Substitutions in a nanobody designed against a diguanylate cyclase

The target was a diguanylate cyclase from Paludibacterium denitrificans, possibly a single domain of it.

Target sequence: MCNKAHLLFIDLDGFKPINDQLGHEAGDQALIEVARRLKCTVGKNDFIGRLGGDEFVVILTQTTDHEDALSMARTLISAISIPMHILSAKIPRTLGASIGIVAISPGARNSNHDTDRSRSRNVSSETLG

Starting nanobody, numbered sequentially along the chain: QVQLVESGGGVVQPGRSLRLSCAASGSFSIYRVMGWYRQAPGKQRELVASIRVAVDLKNYADSVKGRFTISRDNSKNTMYLQMNSLKPEDTAVYYCYAEYDNDDNLFGFNTEDYWGQGTQVTVSS

All structures and effects described here were predicted by computation, and none was measured experimentally.

The first mutant combined Arg52→Leu in CDR2 with Asp101→Trp in CDR3, and predicted affinity fell sharply. In the starting design, Arg52 lay against target Cys40 and Thr41, and Asp101 formed a salt bridge with target Lys39. Neither hydrophobic replacement could offer a charge, but the mutant could not be placed reliably on the target, so the cause remained uncertain. The starting design stayed the incumbent.

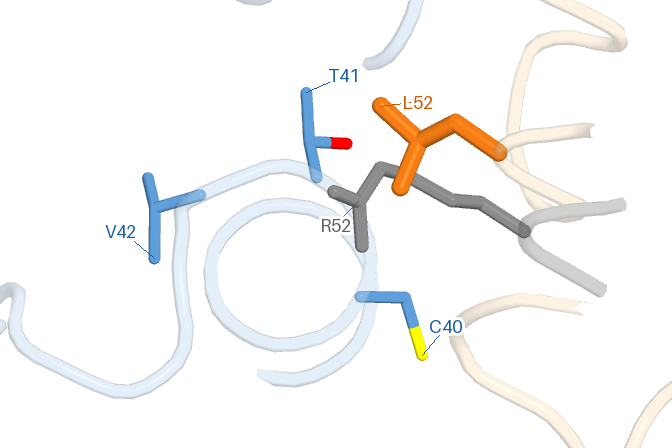
Arg52→Leu beside target Cys40, Thr41 and Val42, with the old side chain in gray, the new one in orange and target residues in blue. In every panel, a dashed line is a polar contact in that particular model; the discussion ignores those that don't recur across predictions.

Ala54→Leu in CDR2 and Leu106→Trp in CDR3 gave a predicted gain, and this mutant became the incumbent. Ala54 had reached only target Cys40, whereas leucine also met Arg37 and Ile82, which binder Val55 gave up as it gained target Thr75. Leu106 had merely grazed target Ala35 and Lys39, whereas tryptophan covered Leu31, Ile32, Ala35, Arg50 and Phe56. Both larger side chains probably buried more nonpolar surface, although their contributions were not separated.

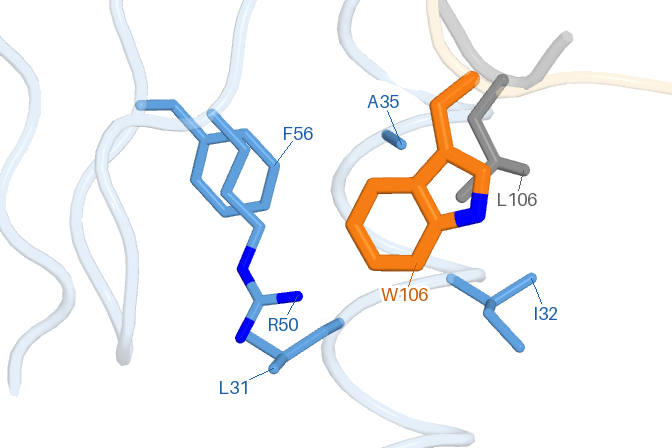
Leu106→Trp with target Leu31, Ile32, Ala35, Arg50 and Phe56.

With Trp106→Gln and Phe109→Lys, both in CDR3, the mutant ranked far lower and was discarded. Trp106 had covered the largely hydrophobic patch around target Ile32, and Phe109 had rested on target Lys39, Gly43 and Lys44. No dependable complex was modelled. Losing both aromatic rings, and adding a positive charge near target lysines, were plausible causes.

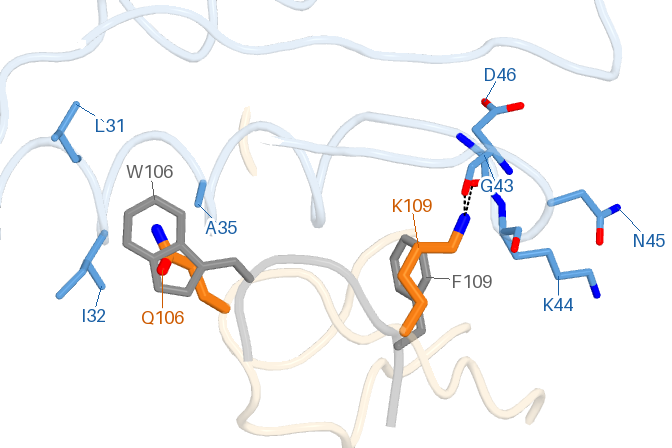
Phe109→Lys and Trp106→Gln with target Leu31, Ile32, Ala35 and the stretch from Gly43 to Asp46.

The CDR3 pair Phe107→Leu and Thr111→Val was predicted to stabilize the complex and was carried forward. Phe107 had contacted target Ile48, Gly49 and Arg50, of which leucine retained only Arg50. Valine replaced the threonine's hydrogen bond to target Lys44 with nonpolar contact. Elsewhere in the binder, Leu54 reached target Ala79 and Trp106 gained a backbone hydrogen bond to target Lys39, while Asn105 lost its bond to that lysine and Glu99 lost its salt bridge to target Lys44. The loop may have settled into a better fit, but these mixed changes did not clearly explain the gain.

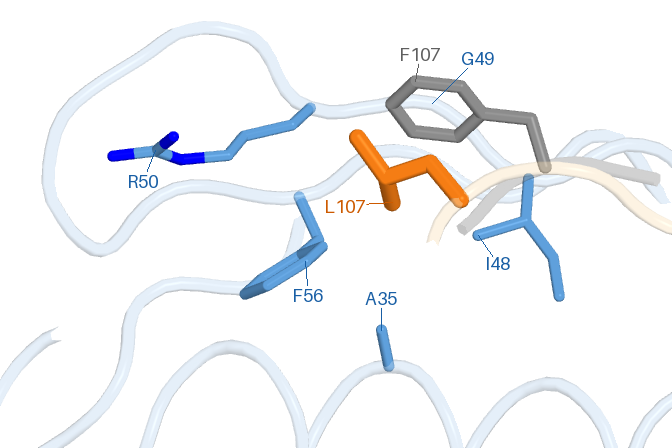
Phe107→Leu with target Ala35, Ile48, Gly49, Arg50 and Phe56.

Leu107→Glu together with Gly108→Arg in CDR3 produced a large predicted loss, leaving the incumbent in place. Glutamate gave up the leucine's contact with target Arg50, formed no salt bridge in return and only brushed Ile48. Arg108 kept the glycine's backbone hydrogen bond to target Lys39, but binder Trp106 lost contact with target Leu31. Charge or added bulk may have disturbed this part of the loop.

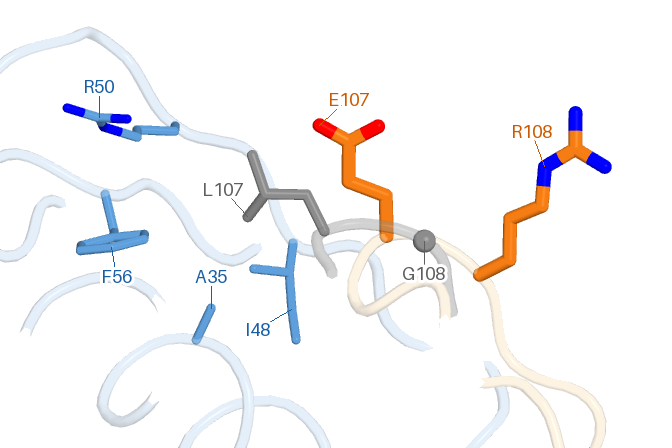
Leu107→Glu and Gly108→Arg with target Ala35, Ile48, Arg50 and Phe56.

The single CDR1 substitution Arg32→Ser had a strongly negative predicted effect and was not kept. The arginine had donated hydrogen bonds to the backbone of target Lys39 and Val42, where a helix gives way to a loop. Serine still touched target Cys40 but made neither bond. A long, positively charged donor suits the exposed carbonyls at a helix end, and serine was presumably too short to reach them.

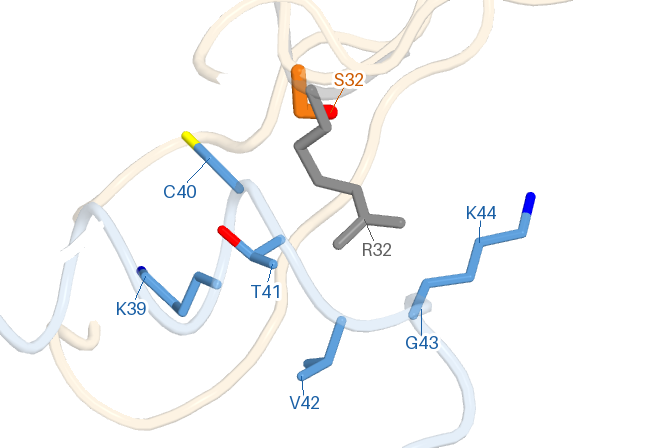
Arg32→Ser beside the target segment from Lys39 to Lys44.

Predicted affinity fell with Arg52→Met and Gly108→Glu, and the incumbent was retained. By this stage, Arg52 was hydrogen-bonded to the backbone of target Thr41 and Val42. Methionine preserved the packing against Thr41 but had no donor for those bonds. Glu108 kept the backbone bond to target Lys39, while binder Trp106 lost its own. Either substitution could have been responsible.

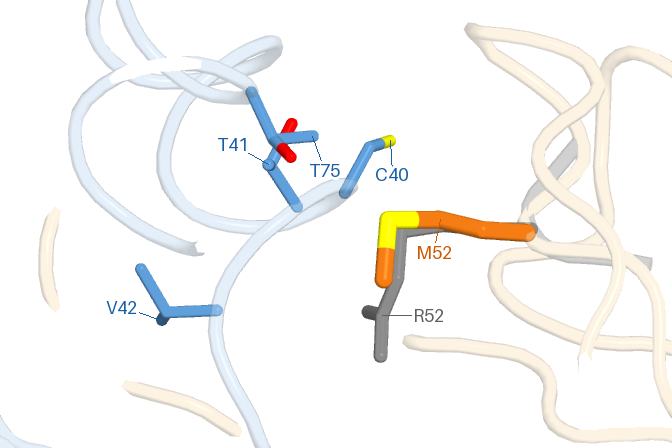
Arg52→Met with target Cys40, Thr41, Val42 and Thr75.

Asp104→Pro, alone in CDR3, ranked higher and supplied the next incumbent. Neither aspartate nor proline made a persistent contact with the target, and the only contact gained was a hydrogen bond from binder Arg52 to the backbone of target Cys40. The benefit therefore appeared indirect. Proline restricts backbone motion and may have favored the loop's bound shape.

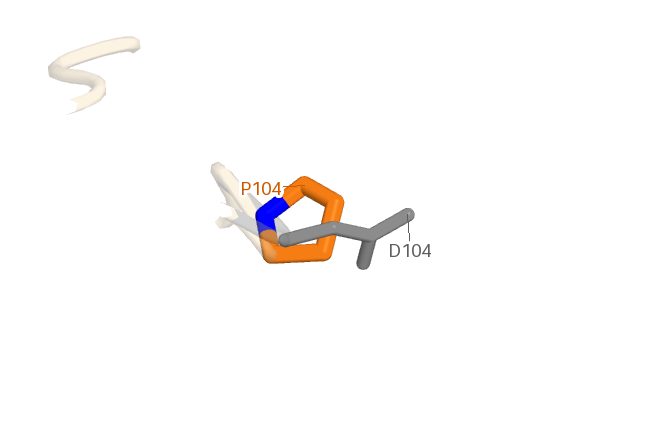
Asp104→Pro, with no target residue near enough to be drawn.

Tyr31→Leu in CDR1 and Gly108→Ile were predicted to destabilize the complex severely and were dropped. Binder position 31 had no lasting target contact with either side chain, and Ile108 kept the backbone bond to target Lys39. However, binder Arg52 lost its bond to target Val42, and binder Arg32 and Asp101 lost packing against target Cys40 and Lys39, respectively. A branched residue may have strained a backbone shape that glycine adopted easily, though a structural role for Tyr31 was not excluded.

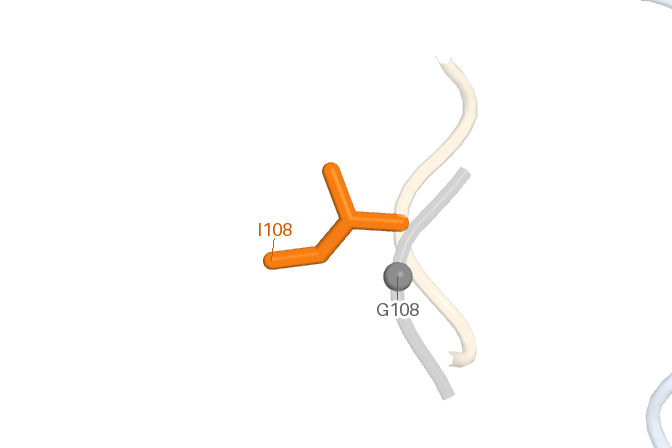
Gly108→Ile, with no target residue close enough to be shown.

A mutant carrying Gly108→Ile and Phe109→Ile ranked far below the incumbent and was set aside. Here Ile108 lost the backbone bond and scarcely met target Lys39. Phe109 had spanned target Lys39, Val42, Gly43, Lys44, Asp46 and Ile48, whereas isoleucine reached only Lys39, Lys44 and Ile48. Hydrophobicity alone may not have replaced a broad, flat ring, although the change at position 108 confounded the comparison.

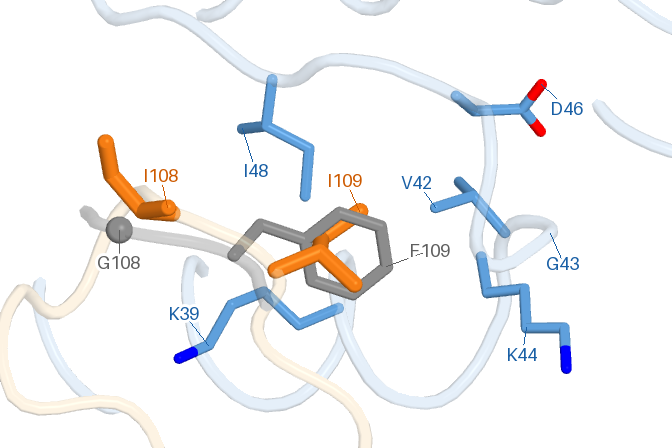
Phe109→Ile and Gly108→Ile with target Lys39, Val42, Gly43, Lys44, Asp46 and Ile48.

For Leu54→Val with Gly108→Glu, the predicted loss was large, and the incumbent stood. Leu54 had bridged target Arg37, Cys40, Ala79 and Ile82, but the shorter valine touched only Cys40, as the original alanine had. Glu108 again kept the backbone bond to target Lys39. The reduced reach at position 54 probably contributed, alongside any cost of replacing the glycine.

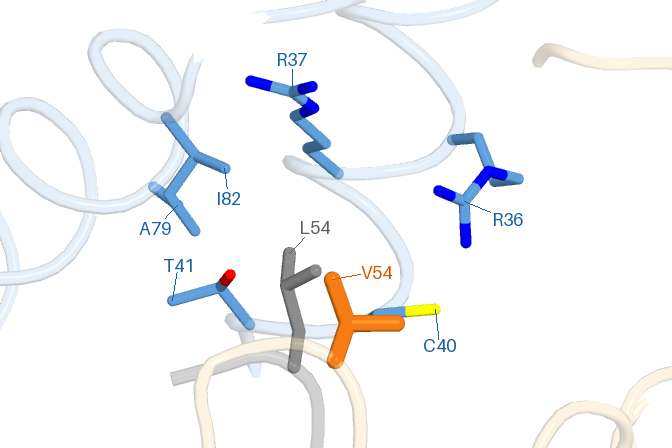
Leu54→Val with target Arg36, Arg37, Cys40, Thr41, Ala79 and Ile82.

Asn102→Asp in CDR3 and the reversion Trp106→Leu lowered predicted affinity steeply and were not adopted. Position 102 made no sustained target contact in either form. Leucine at 106 retained target Ile32 but lost Leu31, Ala35, Arg50 and the backbone bond to Lys39. This pointed to the indole ring as the more important loss, although an indirect effect of the added charge remained possible.

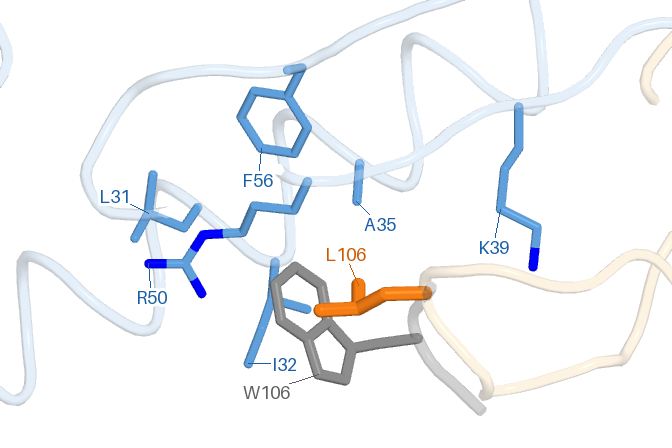
Trp106→Leu with target Leu31, Ile32, Ala35, Lys39, Arg50 and Phe56.

On its own, Arg52→Asn was predicted to destabilize the complex greatly, so the arginine was retained. It had hydrogen-bonded to the backbone of target Cys40, Thr41 and Val42 and lain against Thr41. Asparagine kept only the bond to Cys40, and binder Trp106 and Leu107 also lost contacts with target Lys39 and Arg50, respectively. A short, neutral amide apparently could not match the reach and multiple donors of arginine.

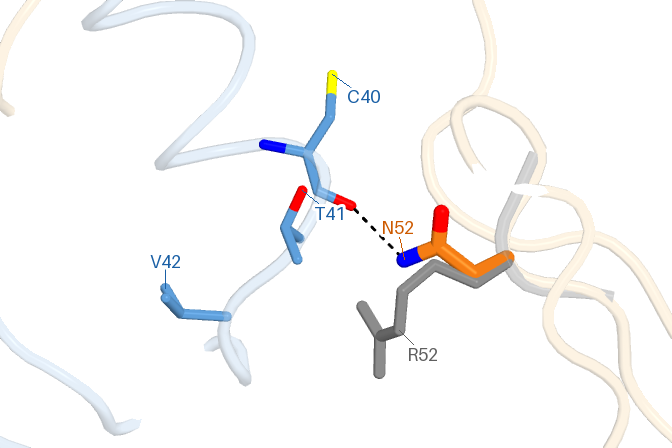
Arg52→Asn with target Cys40, Thr41 and Val42.

The predicted effect of Leu54→Phe with Asp101→Gly was strongly negative, and the incumbent was unchanged. Leu54 had fitted between target Cys40 and Ile82, and Asp101 had paired with target Lys39. The mutant's position on the target was too uncertain for contacts to be assigned. The rigid ring may have crowded the leucine's site, while glycine necessarily removed the salt bridge.

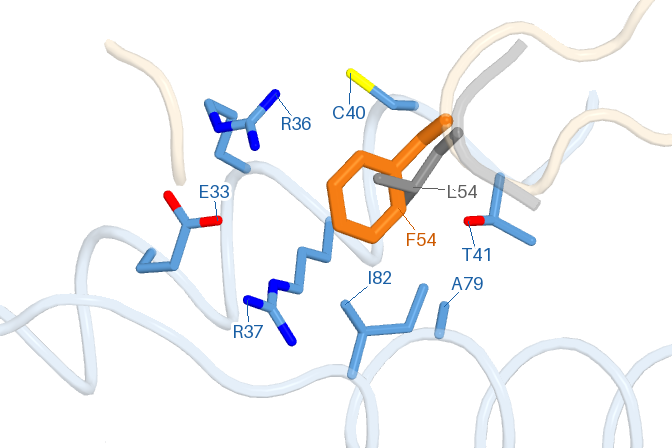
Leu54→Phe with target Glu33, Arg36, Arg37, Cys40, Thr41, Ala79 and Ile82.

Arg32→Gln, combined with Leu57→Ile in CDR2, ranked lower and was not carried forward. Like serine, glutamine kept contact with target Cys40 but lost the bonds to the backbone of Lys39 and Val42. Both residues at position 57 only skimmed target Thr75. The missing arginine bonds were thus the likelier cause, although the decline was smaller than with serine.

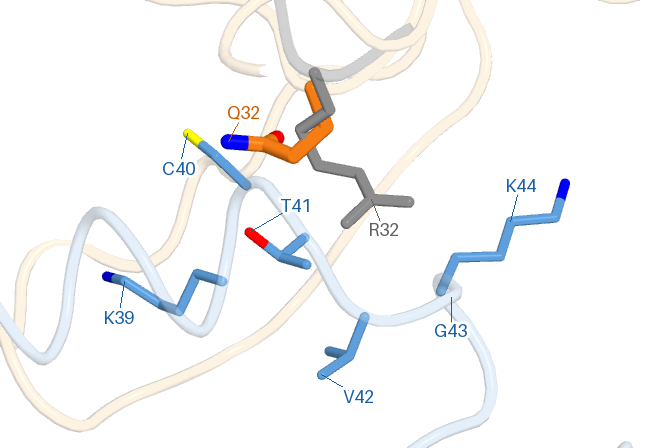
Arg32→Gln alongside target residues Lys39 through Lys44.

Trp106→Gln and Phe109→Tyr caused a steep fall in predicted affinity and were discarded. The original rings had covered the target's Ile32 patch and Lys44 loop, and no reliable placement emerged for the mutant. Glutamine at 106 had now given this result even with an aromatic residue at 109, which implicated the loss of tryptophan. Whether the tyrosine hydroxyl was tolerated remained unknown.

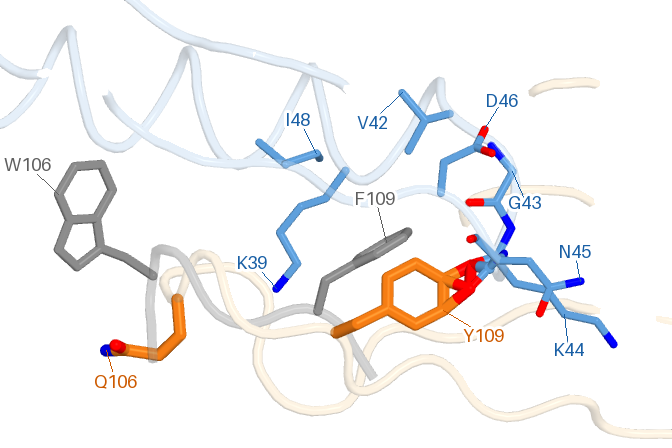
Phe109→Tyr and Trp106→Gln with target Lys39, Val42 through Asp46, and Ile48.

Leu54→Asn with Leu107→Ile ranked far lower, and the incumbent again stood. The two leucines had contacted the target's Cys40–Ile82 site and Arg50, respectively, but the mutant yielded no trustworthy model of the complex. A polar amide probably suited the mostly nonpolar site at 54 poorly, though the altered branching at 107 may also have mattered.

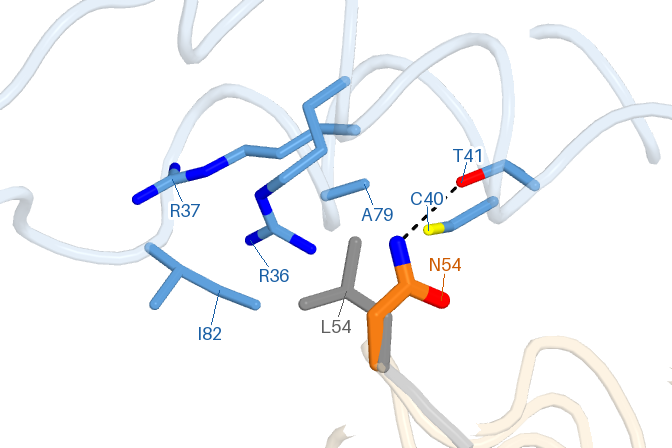
Leu54→Asn with target Arg36, Arg37, Cys40, Thr41, Ala79 and Ile82.

The best design overall carried Ala54→Leu, Asp104→Pro, Leu106→Trp, Phe107→Leu and Thr111→Val. It ranked far above the starting design, and its interface was modelled with confidence.

Final nanobody: QVQLVESGGGVVQPGRSLRLSCAASGSFSIYRVMGWYRQAPGKQRELVASIRVLVDLKNYADSVKGRFTISRDNSKNTMYLQMNSLKPEDTAVYYCYAEYDNDPNWLGFNVEDYWGQGTQVTVSS

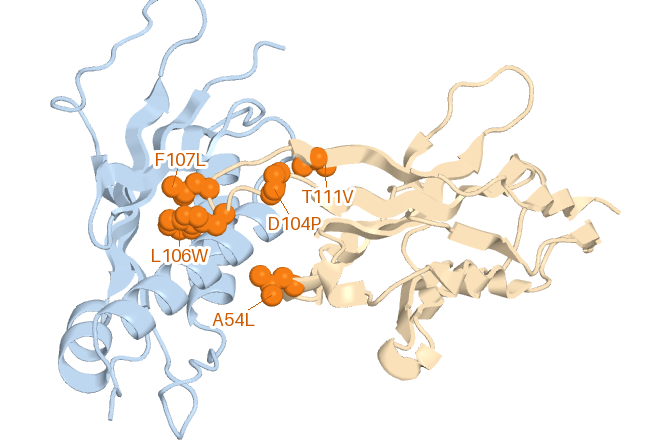
The whole final complex, with the target in pale blue, the binder in pale orange and side chains that differ from the start as orange spheres.

Overall, the predictions favored a binder that gripped the target backbone from Lys39 to Val42 and covered the nonpolar surfaces on either side. Arginines at binder positions 32 and 52 supplied backbone hydrogen bonds, and each was supported by a single-substitution mutant. The evidence for the remaining interface positions came from paired substitutions or modelled contacts. It favored leucine at 54 between target Cys40 and Ile82, tryptophan at 106 on the Leu31–Ile32–Ala35 patch, and phenylalanine at 109 along the Lys44 loop. Leu107 and Val111 provided smaller nonpolar contacts with target Arg50 and Lys44, while binder Asp101 and Asp113 paired with target Lys39 and Lys44. Glycine at 108 and proline at 104 were also preferred, possibly for loop shape. The predictions argued against shortening or neutralizing either arginine, changing the size or polarity of Leu54, removing either aromatic ring or the charge of Asp101, and placing a large side chain at 108.